Substitutions in a minibinder against a Bacillota spore coat protein

The starting design is a helical minibinder of 93 residues that sits against a spore coat protein from Bacillota, mainly through its first and third helices. All structures and binding effects described here are computed, and none has been measured.

Target sequence: MMQLTEMELMHLGEQLRAEALAIAKYATCAQQSTDPKLQQMYSRIADRHRSHYETLLRNVQNLAPQRQF

Starting design: DKIEDVKNPFDLLRFIANSSPEEILKNLEKIYKFVEKYEDEENLVELVILLVAAEIINEIFENKPGVTKKQKKILKKLKKLAKKFKKKIKKLL

The two are predicted to dock like this:
């Protein structure tokens, strides 16, 4: 039986927060850059963080549907 | 990614991740009113997700230029709700 402990839930929440802040940071860096190579690099970094964020969020949704905390 | 399509706390986190800071700021009052509906929430998972959402928004706009006085008031209210969620989470742990 796979369930999130309360500590694991809090840890995943911290990871979600960190990823969301990274997305915002690099998306802003991309918007502010005038060099196309830097714009693309920052956008790729932001997209990688967005992918991690979606994976983390999906894990919380899948492992916590019973609300057994 | 439309704020009107946000039906639950997970949708809100997804909206935040897929929105620019400018889009979040434009929708700040609607986001606050969505979170405010959960002020009396007791479900641990939903409280944690809402706390994470509120903390992300507060941190994105901490010391950011271009935030109006009205928007700063809303951010302050959101921070107060986050503190309430933190207290409830501690009681459930």
């Amino acid at each position: 039986m796979m369930q999130l402990t309360e500590m694991e839930l809090m840890h995943l929440g911290e990871q979600l927060r960190a990823e969301a802040l990274a997305i915002a940071k690099y998306a802003t860096c991309a918007q502010q850059s005038t060099d196309p190579k830097l714009q693309q690099m920052y956008s790729r970094i932001a997209d990688r963080h967005r992918s991690h964020y979606e994976t983390l969020l999906r894990n919380v949704q899948n492992l916590a549907p019973q609300r057994q905390f | 990614d439309k704020i009107e399509d946000v039906k639950n706390p997970f949708d809100l986190l997804r909206f935040i991740a897929n929105s620019s800071p400018e889009e979040i700021l434009k929708n700040l009052e609607k986001i606050y009113k969505f979170v405010e509906k959960y002020e009396d929430e007791e479900n641990l998972v939903e409280l944690v997700i809402l706390l994470v959402a509120a903390e992300i928004i507060n941190e994105i706009f901490e010391n950011k230029p271009g935030v109006t006085k009205k928007q700063k008031k809303i951010l302050k209210k959101l921070k107060k709700l986050a503190k309430k969620f933190k207290k409830k989470i501690k009681k459930l742990l």

On binder helix 1, F10, L13, R14 and A17 cover a target patch formed by Y53, E54, L57, V60 and Q61. On helix 3, L44, V48, V52, I56 and I60 follow the target from E6 to A24, while V45 meets target A64, and E55 and E59 both form salt bridges with target R17. Near the binder's C terminus, I89 and L93 rest on target M10 and E6, respectively. Each trial alters the working design, the best-ranked sequence up to that point.

Trial 1 makes V45A, and predicted affinity falls. Binder V45 rests against target A64, and the alanine variant cannot be placed reliably on the target. Removing two methyl groups may leave this nonpolar contact underfilled.

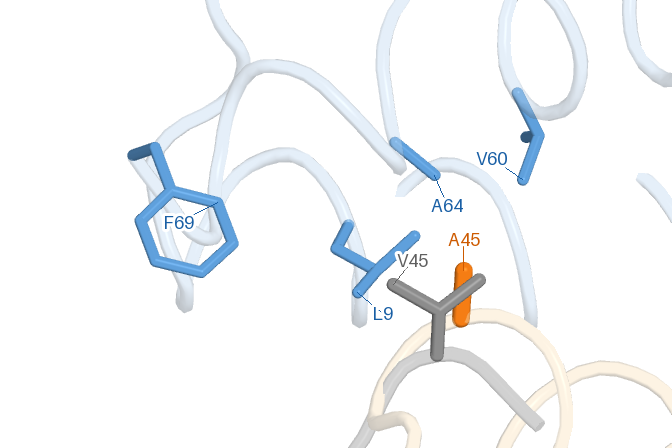
V45A, with the old side chain in gray, the new one in orange and target L9, V60, A64 and F69 in blue. Here and below, any dashes link polar atoms that lie close in one sampled model; the text follows the consensus of the predictions, so the two can differ.

In trial 2, E55D leaves the ranking about level and is not kept. The shorter aspartate only grazes target R17, giving up the glutamate's packing and salt bridge, while binder N8 gains a contact with target F69. The salt bridge from position 55 therefore appears dispensable.

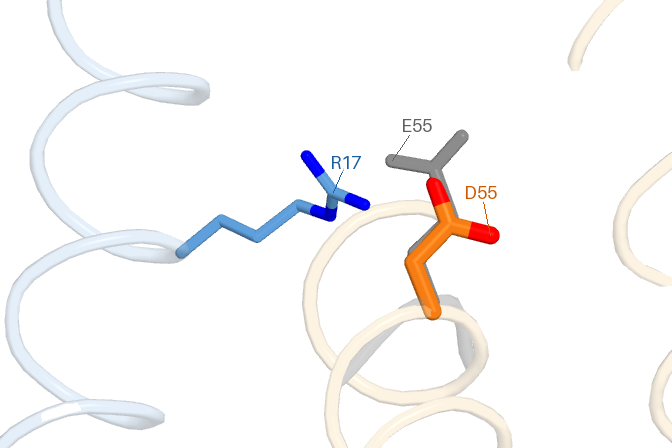
E55D beside target R17.

Trial 3, E59Q, ranks worse. Binder E59 pairs with target R17 and lies against target L21, whereas the variant has no dependable modelled position. Glutamine is similar in size but neutral, which suggests that the negative charge matters here.

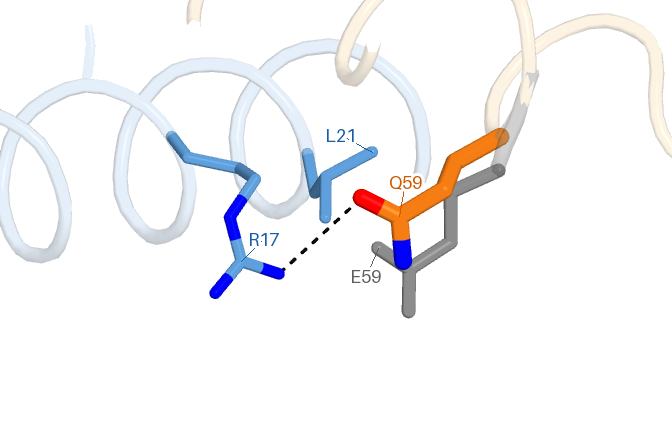
E59Q with target R17 and L21.

Trial 4 combines N43T and V48L and lowers predicted affinity. Binder N43, in a loop, only brushes target R67, while V48 sits against target L9 and M10. A longer leucine might crowd that surface, but the variant's placement is uncertain and the two effects cannot be separated.

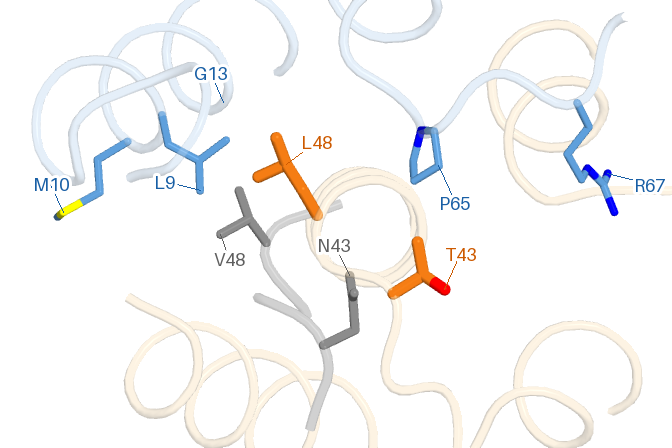
V48L and N43T with target L9, M10, G13, P65 and R67.

With R14E in trial 5, predicted affinity falls. The binder's arginine forms a salt bridge with target E54, lies along L57 and hydrogen-bonds to Q61. No reliable complex emerges with glutamate, which plausibly turns the attraction to target E54 into repulsion.

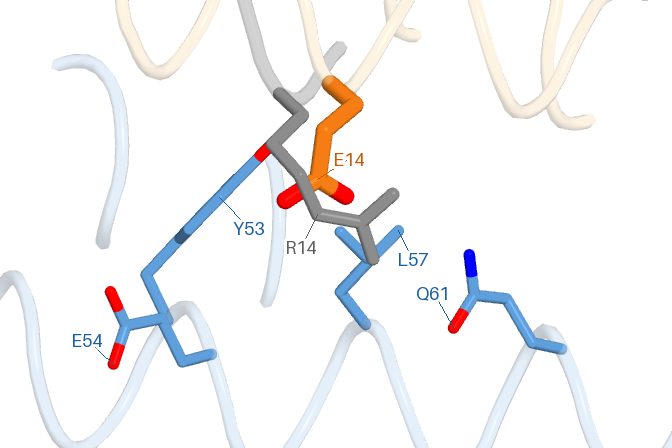
R14E with target Y53, E54, L57 and Q61.

Trial 6 introduces E55W, which ranks worse. The glutamate lies against target R17 and pairs with its charge, but the tryptophan's contacts cannot be assigned with confidence. Since aspartate loses the salt bridge without penalty, the bulky ring is the likelier problem.

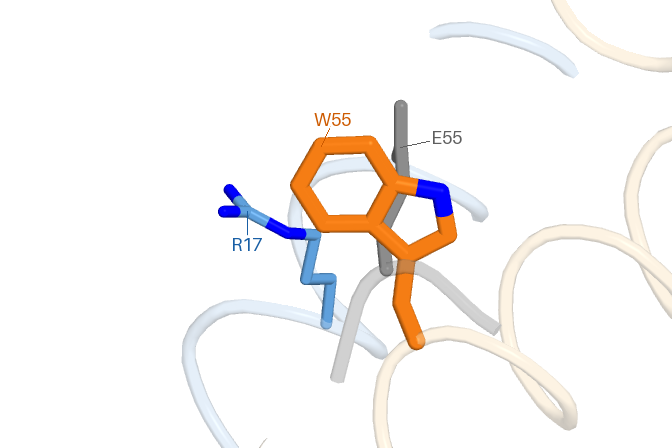
E55W beside target R17.

E59K, in trial 7, lowers predicted affinity. A positive side chain replaces the acid that meets target R17 and L21, and the binding mode becomes uncertain. Together with E59Q, this points to a preference for negative charge at binder position 59.

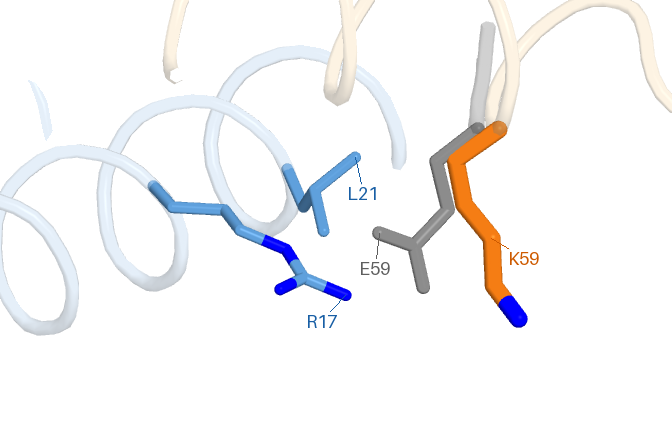
E59K with target R17 and L21.

Trial 8 makes I56V, and predicted affinity rises sharply. Valine keeps the isoleucine's contacts with target R17 and A20 and adds L21, while target M10 loses its contact with binder V48 and gains one with L93. A side chain smaller by one carbon may let helix 3 settle more snugly, although these modest shifts do not fully explain so large a gain. I56V enters the working design.

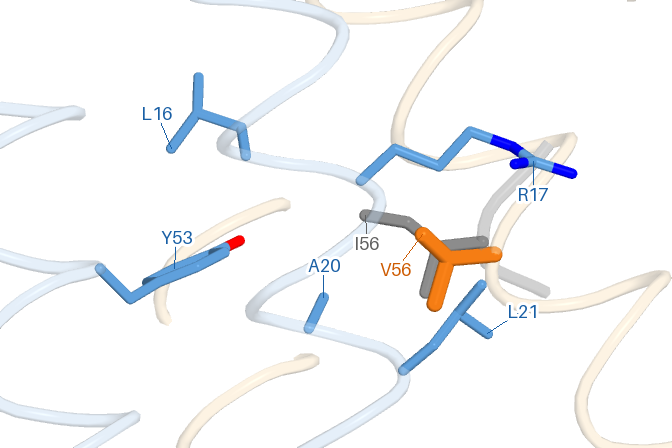
I56V among target L16, R17, A20, L21 and Y53.

In trial 9, V52A ranks far worse. Binder V52 fits against target G13, L16 and R17, and the alanine variant finds no well-defined position. Because glycine has no side chain, target G13 probably leaves a hollow that valine fills and alanine cannot.

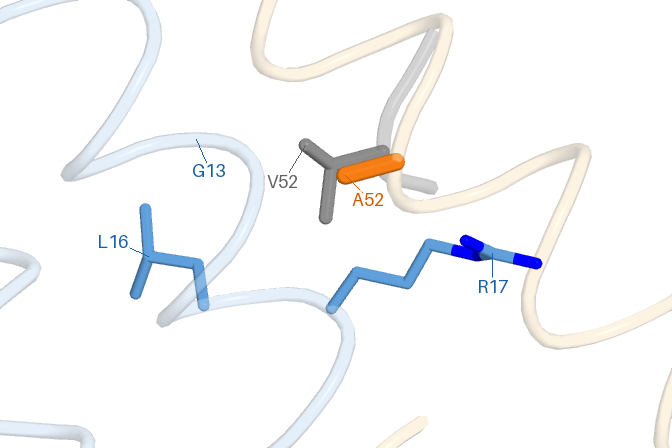
V52A with target G13, L16 and R17.

Trial 10 tests I60K, and predicted affinity falls steeply. Binder I60 covers the methyl group of target A24. The lysine variant cannot be positioned with confidence, but a flexible, charged side chain seems a poor match for this small nonpolar site.

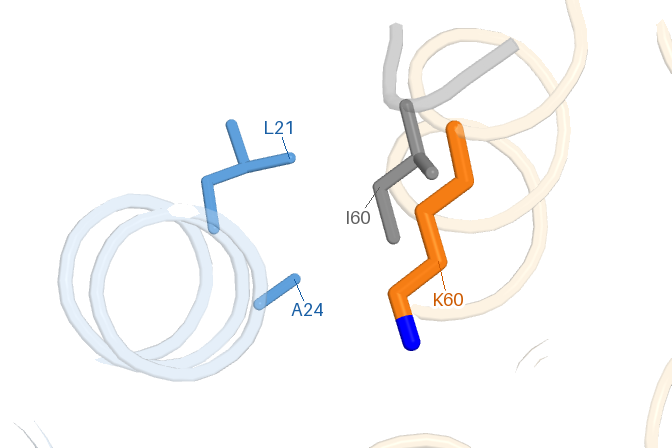
I60K with target L21 and A24.

Trial 11 pairs L51K with E55Q and ranks far better. Binder L51 has no consistent target contact, whereas K51 forms a salt bridge with target E14. Binder Q55 still lies against target R17, without the charge pairing. Elsewhere, binder L13, V45 and I49 gain packing against target Y53, F69 and V60, respectively, and V56 loses target L21. The new salt bridge is a plausible contributor, but neither substitution is tested alone. Both join I56V in the working design.

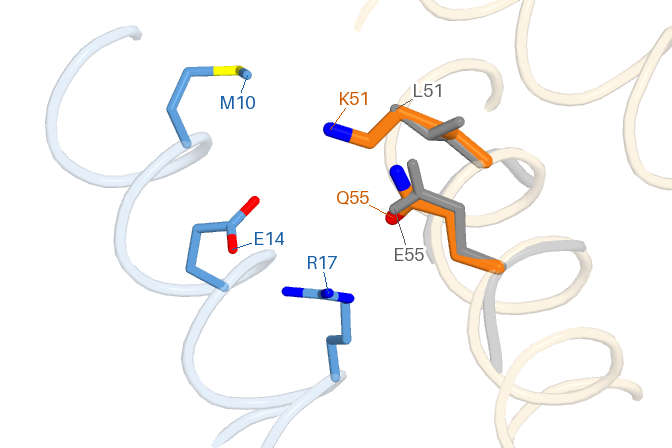
E55Q and L51K with target M10, E14 and R17.

F10R and Q55S together, in trial 12, cause a large fall in predicted affinity. The ring of binder F10 spans target L57, V60 and Q61, and Q55 leans on target R17. Arginine may suit the largely nonpolar patch poorly, and serine may be too short to reach its partner. The modelled complex is unreliable, and either change could be responsible.

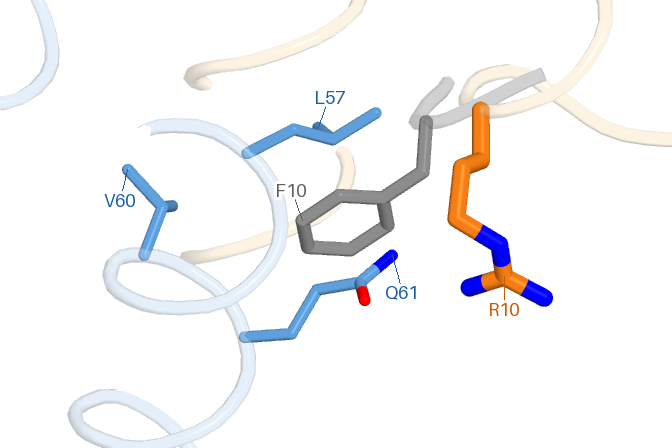
F10R with target L57, V60 and Q61.

Trial 13, with R14W and P21D, ranks far worse. Tryptophan lies across target E54, L57 and R58 and keeps the hydrogen bond to Q61, but cannot form the arginine's salt bridge with E54. Binder L13 also loses its packing against target Y53. Binder position 21 only skims target A24 and T28 before and after. The contacts suggest that the lost charge pair matters, though an effect of replacing the proline cannot be excluded.

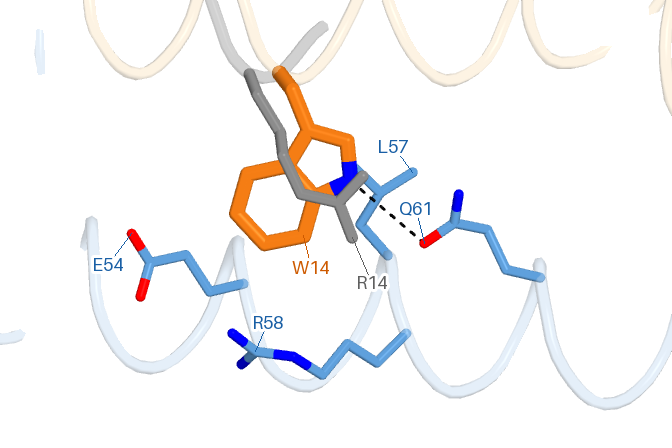
R14W with target E54, L57, R58 and Q61.

In trial 14, R14L and L93Y lower predicted affinity sharply. Leucine at binder position 14 retains only target L57, losing both polar links, to E54 and Q61. Tyrosine at position 93 keeps target E6 and M10 but loses M2 and a backbone hydrogen bond with M1. The salt bridge from binder K51 to target E14 also disappears, as does the contact of binder V45 with target F69. Both substitutions may contribute.

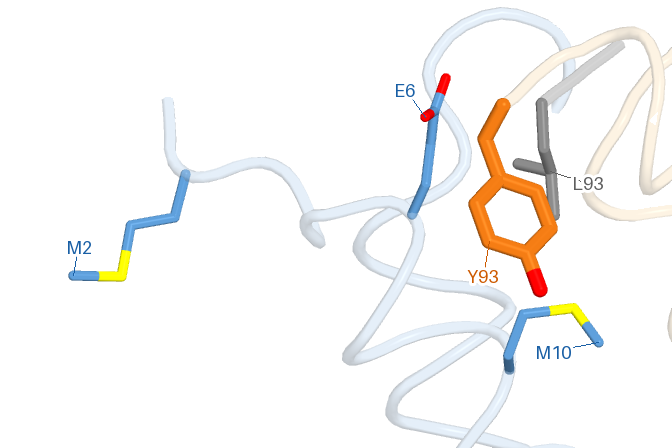
L93Y with target M2, E6 and M10.

Trial 15 makes L13M, and predicted affinity rises. Methionine preserves the packing against target Y53 and L57 and the backbone hydrogen bond to Y53, and it also reaches target L16. Its longer, flexible chain appears to fill this nonpolar space better, even though binder V45 loses contact with target F69. L13M is carried into the working design.

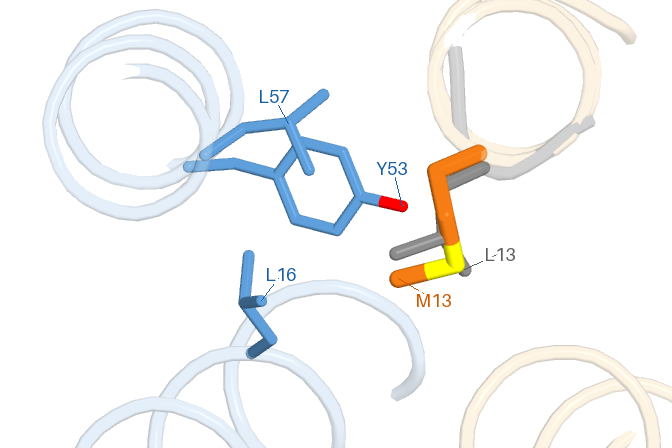
L13M with target L16, Y53 and L57.

L44D ranks worse in trial 16. Leucine touches target E6 and L9, whereas aspartate keeps only L9, and binder L93 loses target M2 and M10. Reduced nonpolar surface and a negative charge near target E6 are both likely costs.

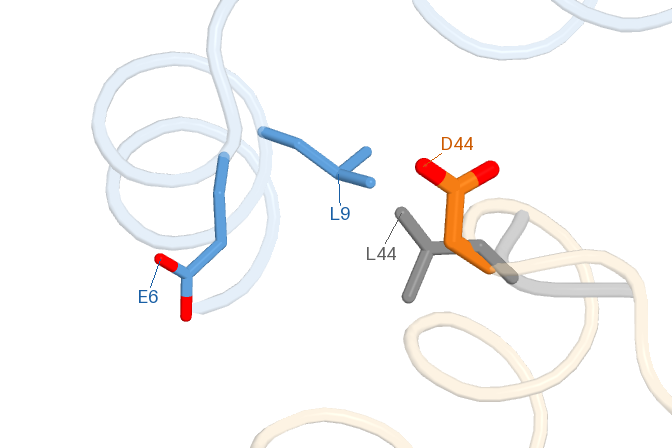
L44D with target E6 and L9.

Trial 17 introduces F10T, and predicted affinity falls by a wide margin. Threonine still meets target L57 and Q61 and adds a hydrogen bond to Q61, but no longer reaches target V60. The added bond apparently cannot make up for the broad nonpolar coverage of the ring.

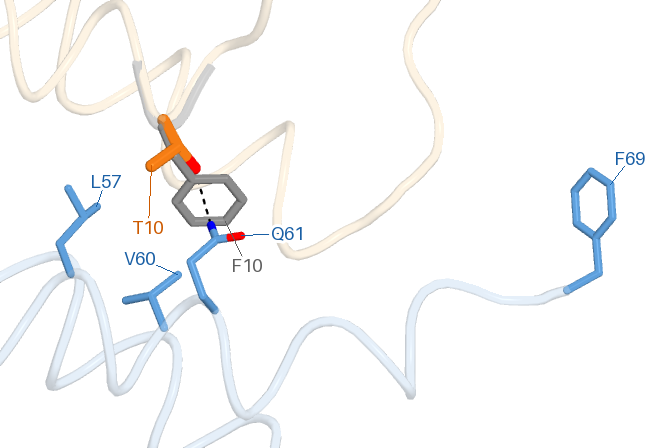
F10T with target L57, V60, Q61 and F69.

With N18E in trial 18, predicted affinity is essentially unchanged, and the working design stays as it is. Both side chains make only glancing contact with target R50, so the added negative charge yields no salt bridge.

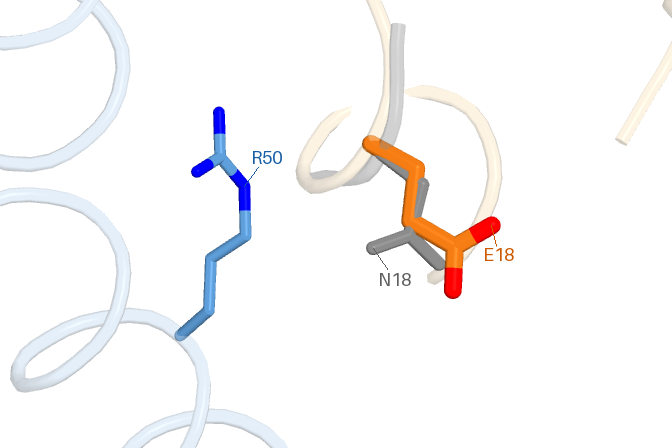
N18E beside target R50.

Trial 19 combines E22Y and L93Y and ranks worse. Binder E22 is marginally in touch with target Q31, and tyrosine there has no lasting partner. At binder position 93, tyrosine keeps target E6 but loses M2 and M10. Both variants containing L93Y lose target M2 and rank lower, which hints that leucine fits better, but each carries a second substitution.

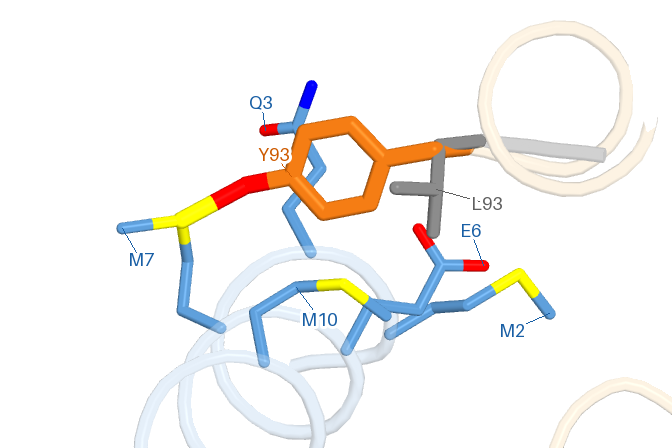
L93Y with target M2, Q3, E6, M7 and M10.

The best design overall is that of trial 15, which carries L13M, L51K, E55Q and I56V. It ranks far better than the starting design, and its interface is predicted with confidence.

Final design: DKIEDVKNPFDLMRFIANSSPEEILKNLEKIYKFVEKYEDEENLVELVILKVAAQVINEIFENKPGVTKKQKKILKKLKKLAKKFKKKIKKLL

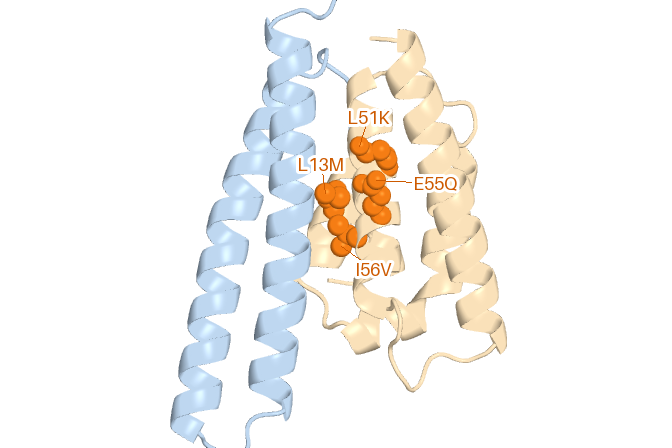
The whole final complex, with the target in pale blue, the binder in pale orange and the side chains that differ from the start as orange spheres.

Against this target, the predictions favor closely sized nonpolar side chains along two binder helices. On helix 1, these are an aromatic ring at position 10, over target L57 and V60, and methionine at 13, reaching target L16 and Y53. On helix 3, they are leucine at 44, valine at 45, 52 and 56, and isoleucine at 60. Size appears to matter in both directions, since valine outranks isoleucine at 56 and alanine at 45 and 52. Support for valine at 48 and leucine at 93 is weaker, coming only from paired substitutions.

Around this core, the predictions favor arginine at binder position 14, facing target E54 and Q61, and glutamate at 59, facing target R17. Lysine at 51 and glutamine at 55 are favored as a pair, although the lysine's salt bridge is not among the final design's modelled contacts. The changes that the predictions argue against are removing or reversing the charges at binder positions 14 and 59, placing charged or small polar residues at the nonpolar sites, and putting a bulky ring at 55.